Researcher: The surface this binder covers consists of an exposed strand and neighbouring helices on a DUF960 domain-containing protein from Enterococcus.

The target is: MFQNKGQRYVTKGVMDSLPVELQALCWNLIDQNSQKQLPLDYLQIFEFSTEKGNQKLVHRQEEPEERKEYLISPKLRLKSVSQKIWVIDSGEYQTMLLPEEY

The starting 78-residue minibinder is: SEEEEEEEEIEISGTIRADNLLEALRAYEEVLRRAFREHGATRAPIEPEFRGDYSFDDLDAPVPVEIRFRPRLFRPRN

Here is the predicted structure of the unmutated complex.
């Protein structure tokens, strides 16, 4: 999955909920793993939360099970976000969406 | 019958060049917001390729950043 970049889309819901800088970060993390030829699940899960005033991101997938945790630099000048974002590879294209949009 | 509603495919393409990642991202955001507003899309294409020696740890580092984006809006829900 994600081995062919294809066309990529973002939903209006994501645009209303997640700053573009964090959207770009999510795509970049997928691309880094793809370039390393790591096995990627069709569903990539991004969980944004606030921890002691810091923006935290958990990037995970179910098959194979992987989980990575990041602290987001304050230089992004972002308001704190608590949000779950999905990226789904449907074969011909990839979409970043809110879980409730699925 | 087997008719589907018409889809409108609208092309958005171009290149953003900026002197740091933050400026590039802000220009990119404007492209995406325009797509939702002016083209009636419920989802917008994003350009997959960011080039440059940038880091999300330092958005305003003075490094050239280029974003190439290519088109296709969907109006889903035919």
């Amino acid at each position: 999955m994600f081995q062919n970049k294809g066309q990529r889309y973002v939903t209006k819901g994501v645009m209303d909920s997640l700053p573009v800088e964090l959207q770009a970060l999510c795509w970049n993390l997928i691309d880094q793993n793809s370039q390393k030829q790591l096995p990627l699940d069709y569903l990539q899960i991004f969980e944004f939360s606030t921890e002691k005033g810091n923006q935290k991101l958990v990037h995970r997938q179910e098959e194979p099970e992987e989980r990575k945790e990041y602290l987001i630099s304050p230089k992004l000048r972002l308001k704190s976000v608590s949000q779950k974002i999905w990226v789904i590879d449907s074969g011909e294209y990839q979409t970043m969406l809110l879980p409730e949009e699925y | 019958s087997e008719e589907e509603e018409e889809e409108e495919e609208i092309e958005i393409s171009g290149t953003i060049r900026a002197d740091n990642l933050l400026e590039a991202l802000r220009a990119y955001e404007e492209v995406l917001r325009r797509a939702f507003r002016e083209h009636g899309a419920t989802r917008a294409p994003i350009e997959p390729e960011f080039r440059g020696d940038y880091s999300f740890d330092d958005l305003d580092a003075p490094v050239p950043v280029e974003i190439r984006f290519r088109p296709r809006l969907f109006r889903p829900r035919n």

Modeller: Every structure and binding outcome here is computed rather than measured. The binder's third strand pairs with target R8 to K12, its first helix lies against target M15, V20 and E21, and its loop residue F56 rests on target A24, L25 and N28.

Researcher: Suppose the binder carries R26P/Y54H/D57G. Does it bind more poorly?

Modeller: Yes, it is predicted to, and no reliable pose emerges. R26P removes a positive charge near target R77, but proline may disrupt the first helix. Its effect cannot be separated from the two loop mutations.

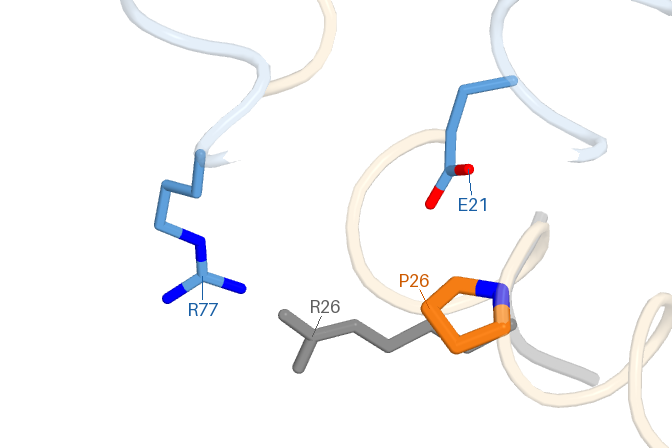
R26P near target E21 and R77, with the old side chain gray, the new orange and target residues blue. Dashes in these pictures mark polar contacts in a single prediction; a bond that most other predictions lack is treated as absent in the text.

Researcher: Does E29P/R43A/F50L undermine the starting design?

Modeller: Yes, predicted binding weakens, and the placement is uncertain. Proline replaces a helix residue touching target V20, while alanine removes the arginine that lies against target Y9 and T11 and hydrogen-bonds to target T95. Either could hurt.

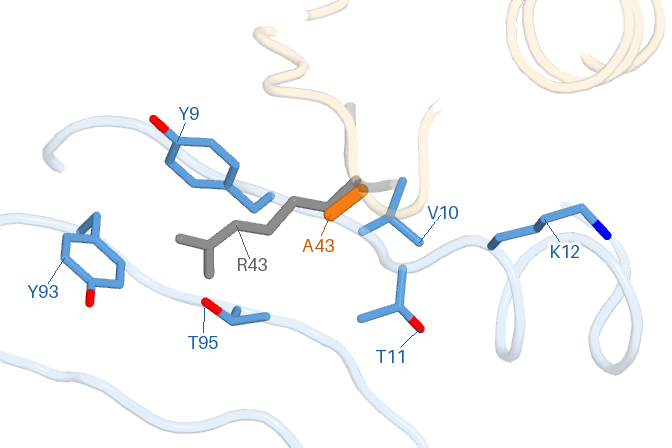
R43A beside target Y9, T11 and T95.

Researcher: Would R33V/F36Q be a step backward?

Modeller: Yes, modelled binding worsens, with no dependable pose. Both original residues touch target M15, and binder F36 also meets target T11 and K12. Polar glutamine may cover that patch less well.

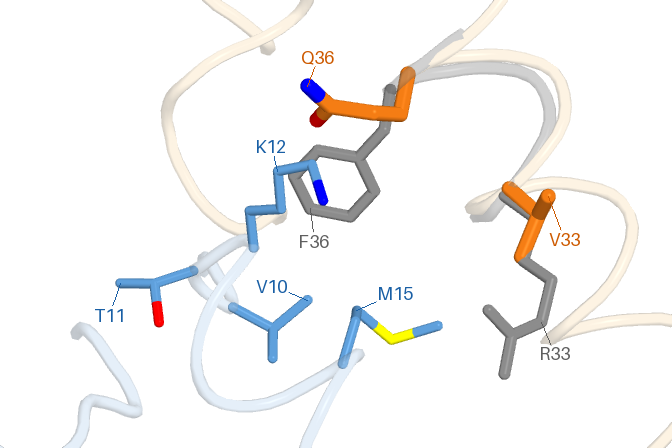
R33V/F36Q laid onto the earlier pose, near target T11, K12 and M15.

Researcher: How would you describe the impact of F36N/D60V?

Modeller: Strongly negative, the prediction says, with no settled pose. Binder D60 has no steady contact to lose, so suspicion falls on exchanging the F36 ring for a small polar group.

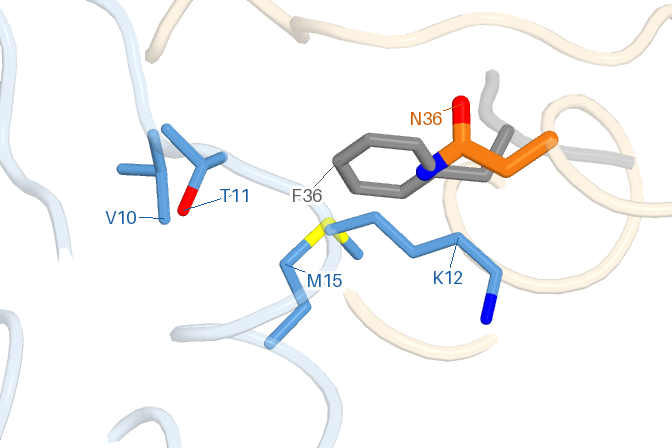
F36N beside target T11, K12 and M15.

Researcher: Suppose L25E/E29L/I46L is present. Is this a poorer binder?

Modeller: Yes, a poorer one in the prediction. Originally, binder L25 meets target E21, E29 meets target V20, and I46 meets target R8, V10 and W27. The new glutamate might repel target E21, but there is no trustworthy pose to check.

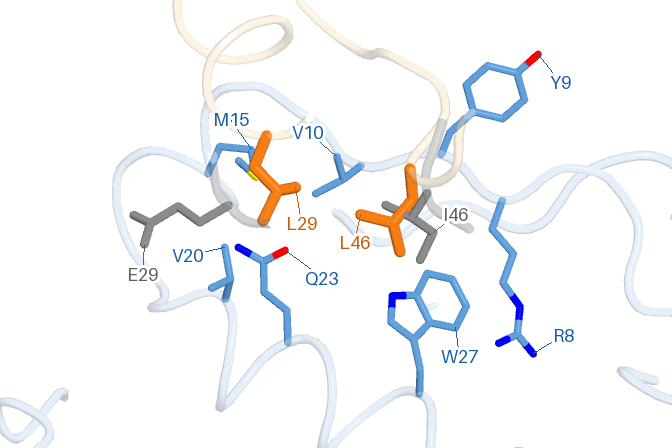
I46L and E29L near target V10, V20 and W27.

Researcher: Does L32I/F50L/D57F undermine binding?

Modeller: No, it is expected to keep pace. Isoleucine preserves the hydrophobic contact with target M15, and the other two positions make no steady contact before or after. The start remains the best design so far.

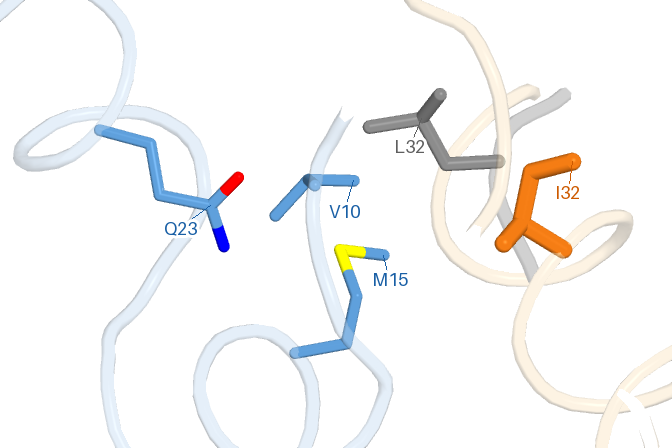
L32I beside target M15.

Researcher: Would E29D/D58A set the binder back?

Modeller: No, it is a large predicted step forward, and becomes the best design so far. The shorter aspartate still touches target V20, while alanine gives up a salt bridge to target K75. Backbone hydrogen bonds appear from binder I46 to target Q7 and binder G52 to target N28. The binder may sit better, though neither mutation alone can be credited.

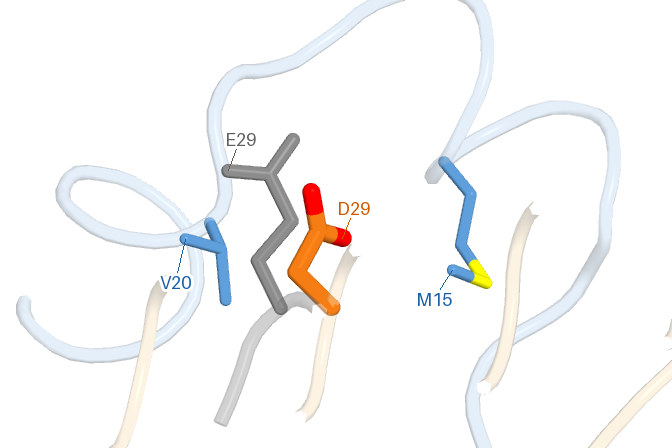
E29D near target M15 and V20.

Researcher: What impact does adding Y54T/F56D have?

Modeller: Negative, by the computation. Position 54 trades a backbone hydrogen bond to target N28 for a bond to target A24. Binder F56 rests on target E21 and L25, whereas aspartate only grazes target S73 and L76, suggesting lost hydrophobic cover.

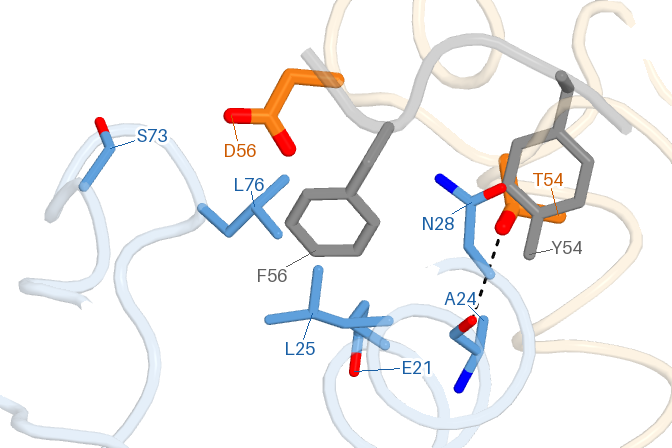
Y54T/F56D near target A24, L25, N28 and L76.

Researcher: Suppose E23D/P45K/P48R is added instead. Does binding suffer?

Modeller: No, predicted binding is far better, and all three carry forward. Binder K45 keeps proline's contacts with target Q7 and Y9, R48 brushes target V20, A24 and W27, and D23 makes no steady contact. Binder R26 and D29 gain hydrogen bonds to the backbones of target L76 and V20, respectively. Removing two prolines may let the strands settle.

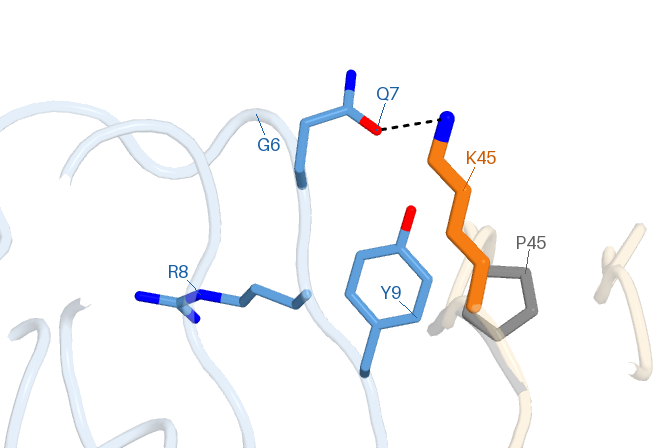
P45K beside target Q7 and Y9.

Researcher: Does T42S/K45E undermine what that design does well?

Modeller: Yes, severely, in the prediction. The pose changes: position 42 loses its backbone pairing with target K12, and position 45 leaves target Q7 and Y9. Serine's weaker preference for strands or the charge reversal could be responsible.

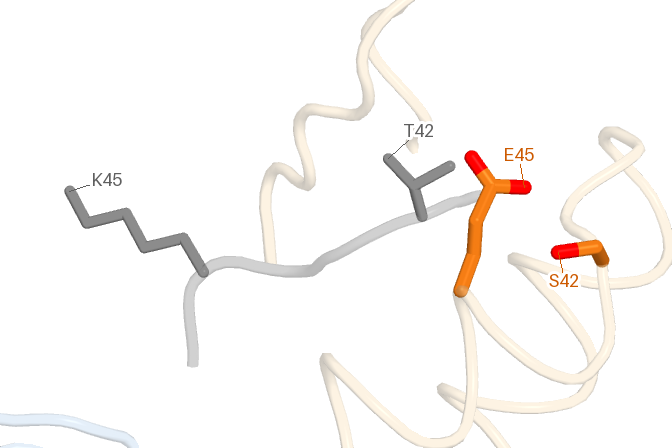
T42S/K45E with the old binder laid onto the new pose, and no target residue near enough to draw.

Researcher: Would D23E/R33E be a step backward?

Modeller: No, modelled binding more or less stands still, so neither is kept. Position 23 stays off the interface, and binder E33 only skims target M15, suggesting that arginine's fuller contact there is dispensable.

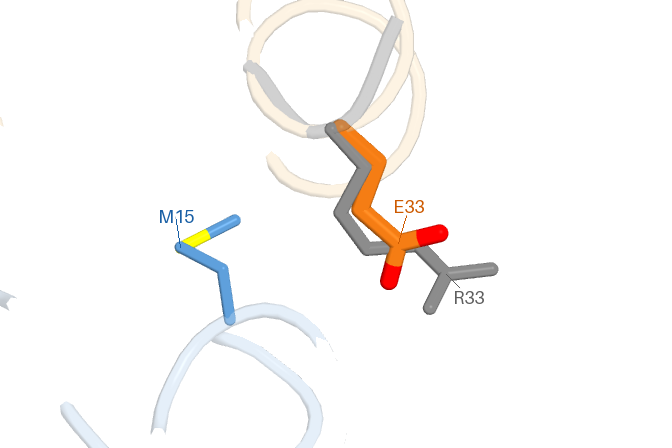
R33E beside target M15.

Researcher: How would you describe the effect of F36V/F56A?

Modeller: Very negative, as predicted. Valine still touches target K12 and M15, but the pose shifts, and position 56 moves from target A24, L25 and N28 to target K75 and L76. Small side chains probably cannot fill the space of two rings.

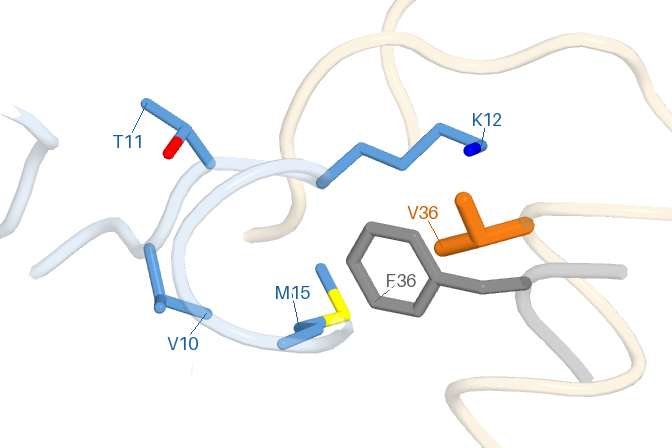
F36V near target K12 and M15.

Researcher: Suppose the mutant carries E3P/Y28L. Is it a poorer binder?

Modeller: No, it is predicted to be better, and becomes the best design so far. Position 3 makes no steady contact, and leucine, like tyrosine, touches target V20. Binder D29 gains target P19, while binder L32 and R33 leave target M15. Compact, nonpolar leucine may suit the valine better, though P3 could contribute.

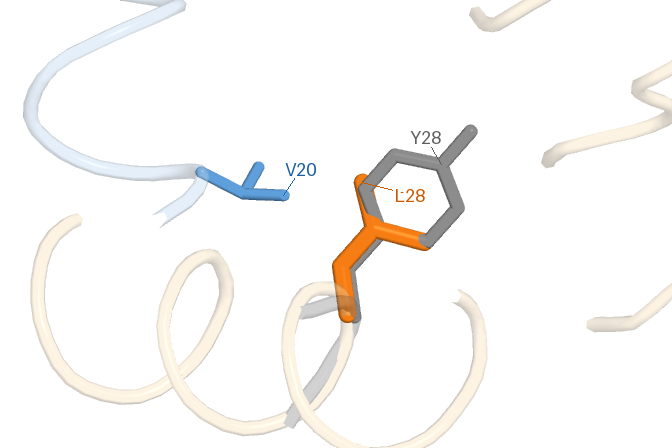
Y28L beside target V20.

Researcher: Does I46L/F74Y undermine that design?

Modeller: No, computed binding keeps pace, and the pair is not kept. Leucine retains the backbone pairing with target R8 and contacts with target V10 and W27. Tyrosine still offers a ring to target Y9.

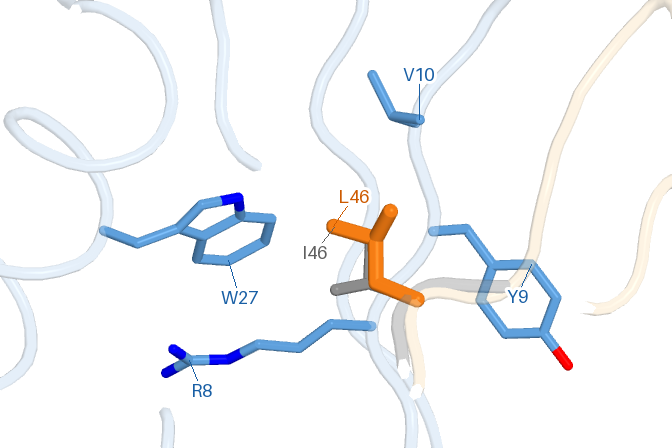
I46L among target R8, Y9, V10 and W27.

Researcher: Would D29E/F36I be a step backward?

Modeller: Yes, predicted binding worsens sharply. Glutamate stays near the like charge of target E21 but loses aspartate's contact with target P19 and its hydrogen bond to target V20. Isoleucine still reaches target K12 and M15, though perhaps less snugly than a flat ring.

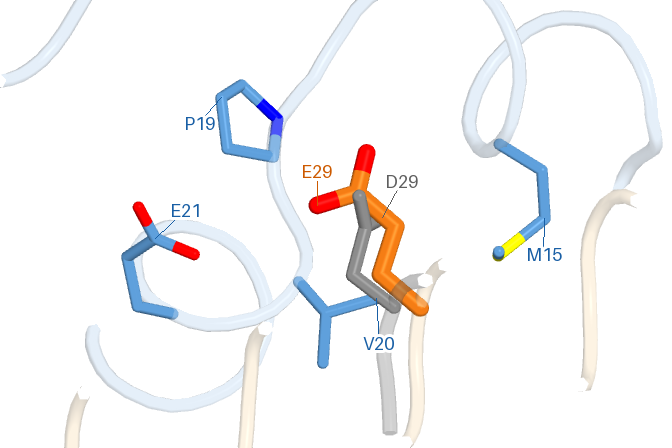
D29E near target P19, V20 and E21.

Researcher: What is the impact of E2I/F36M/K45W?

Modeller: Strongly negative, as modelled. Position 2 loses target Y93, methionine keeps target K12 and M15, and tryptophan adds target R8 to lysine's contacts. Binder L28 and D29 lose target V20 and P19, respectively, so the helix may be displaced, but the contacts single out no cause.

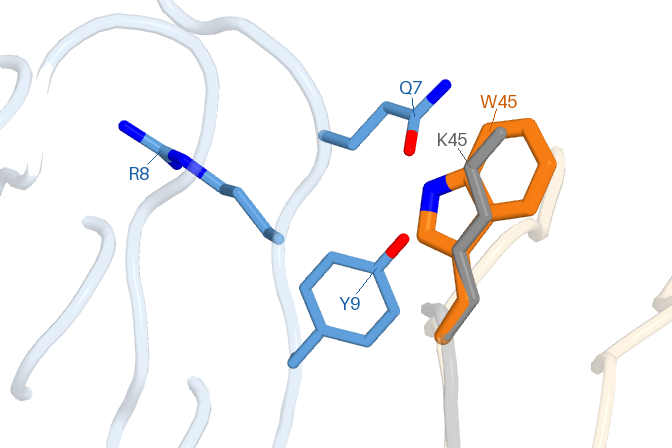
K45W beside target Q7, R8 and Y9.

Researcher: Suppose S1M/L59K/D60L is present. Is binding poorer?

Modeller: Yes, it is expected to be far poorer. Methionine settles against target T95, position 59 loses a glancing contact with target L76, and position 60 keeps its own. Binder L25 and F56 both leave target A24, although these changes hardly explain so large a drop.

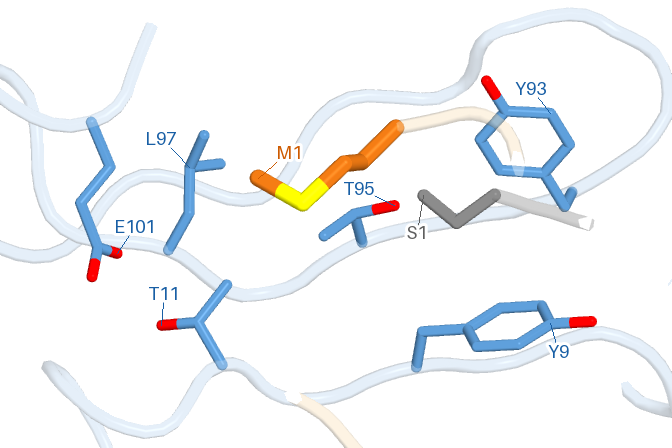
S1M near target Y93 and T95.

Researcher: Which design is best overall?

Modeller: The one carrying E3P/E23D/Y28L/E29D/P45K/P48R/D58A, which has a confidently modelled interface and is predicted to bind far better than the start.

Its sequence is: SEPEEEEEEIEISGTIRADNLLDALRALDEVLRRAFREHGATRAKIEREFRGDYSFDALDAPVPVEIRFRPRLFRPRN

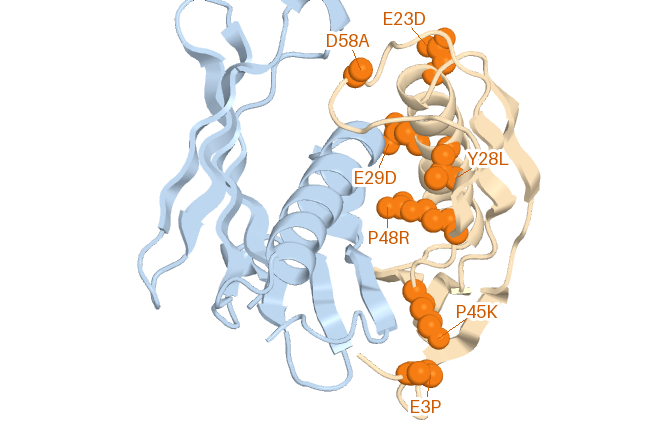
The final complex, with the target pale blue, the binder pale orange and side chains that differ from the start as orange spheres.

Researcher: What does this target want from a binder?

Modeller: The predictions favor backbone pairing from binder T42, A44 and I46 to target K12, V10 and R8. Position 46 takes isoleucine or leucine against target V10 and W27, and position 74 takes phenylalanine or tyrosine against target Y9. Binder K45 and R48 are favored over prolines, though only as part of a group.

Near target V20, the predictions favor leucine at 28 and a short, hydrogen-bonding aspartate at 29. They also favor phenylalanine at 36, against target K12 and M15, and at 56, against target A24, L25 and N28. Every mutant replacing either ring fares worse, although each carries other mutations too. With the same caution, they argue against prolines within the first helix and against acidic residues at binder positions 25, 45 and 56.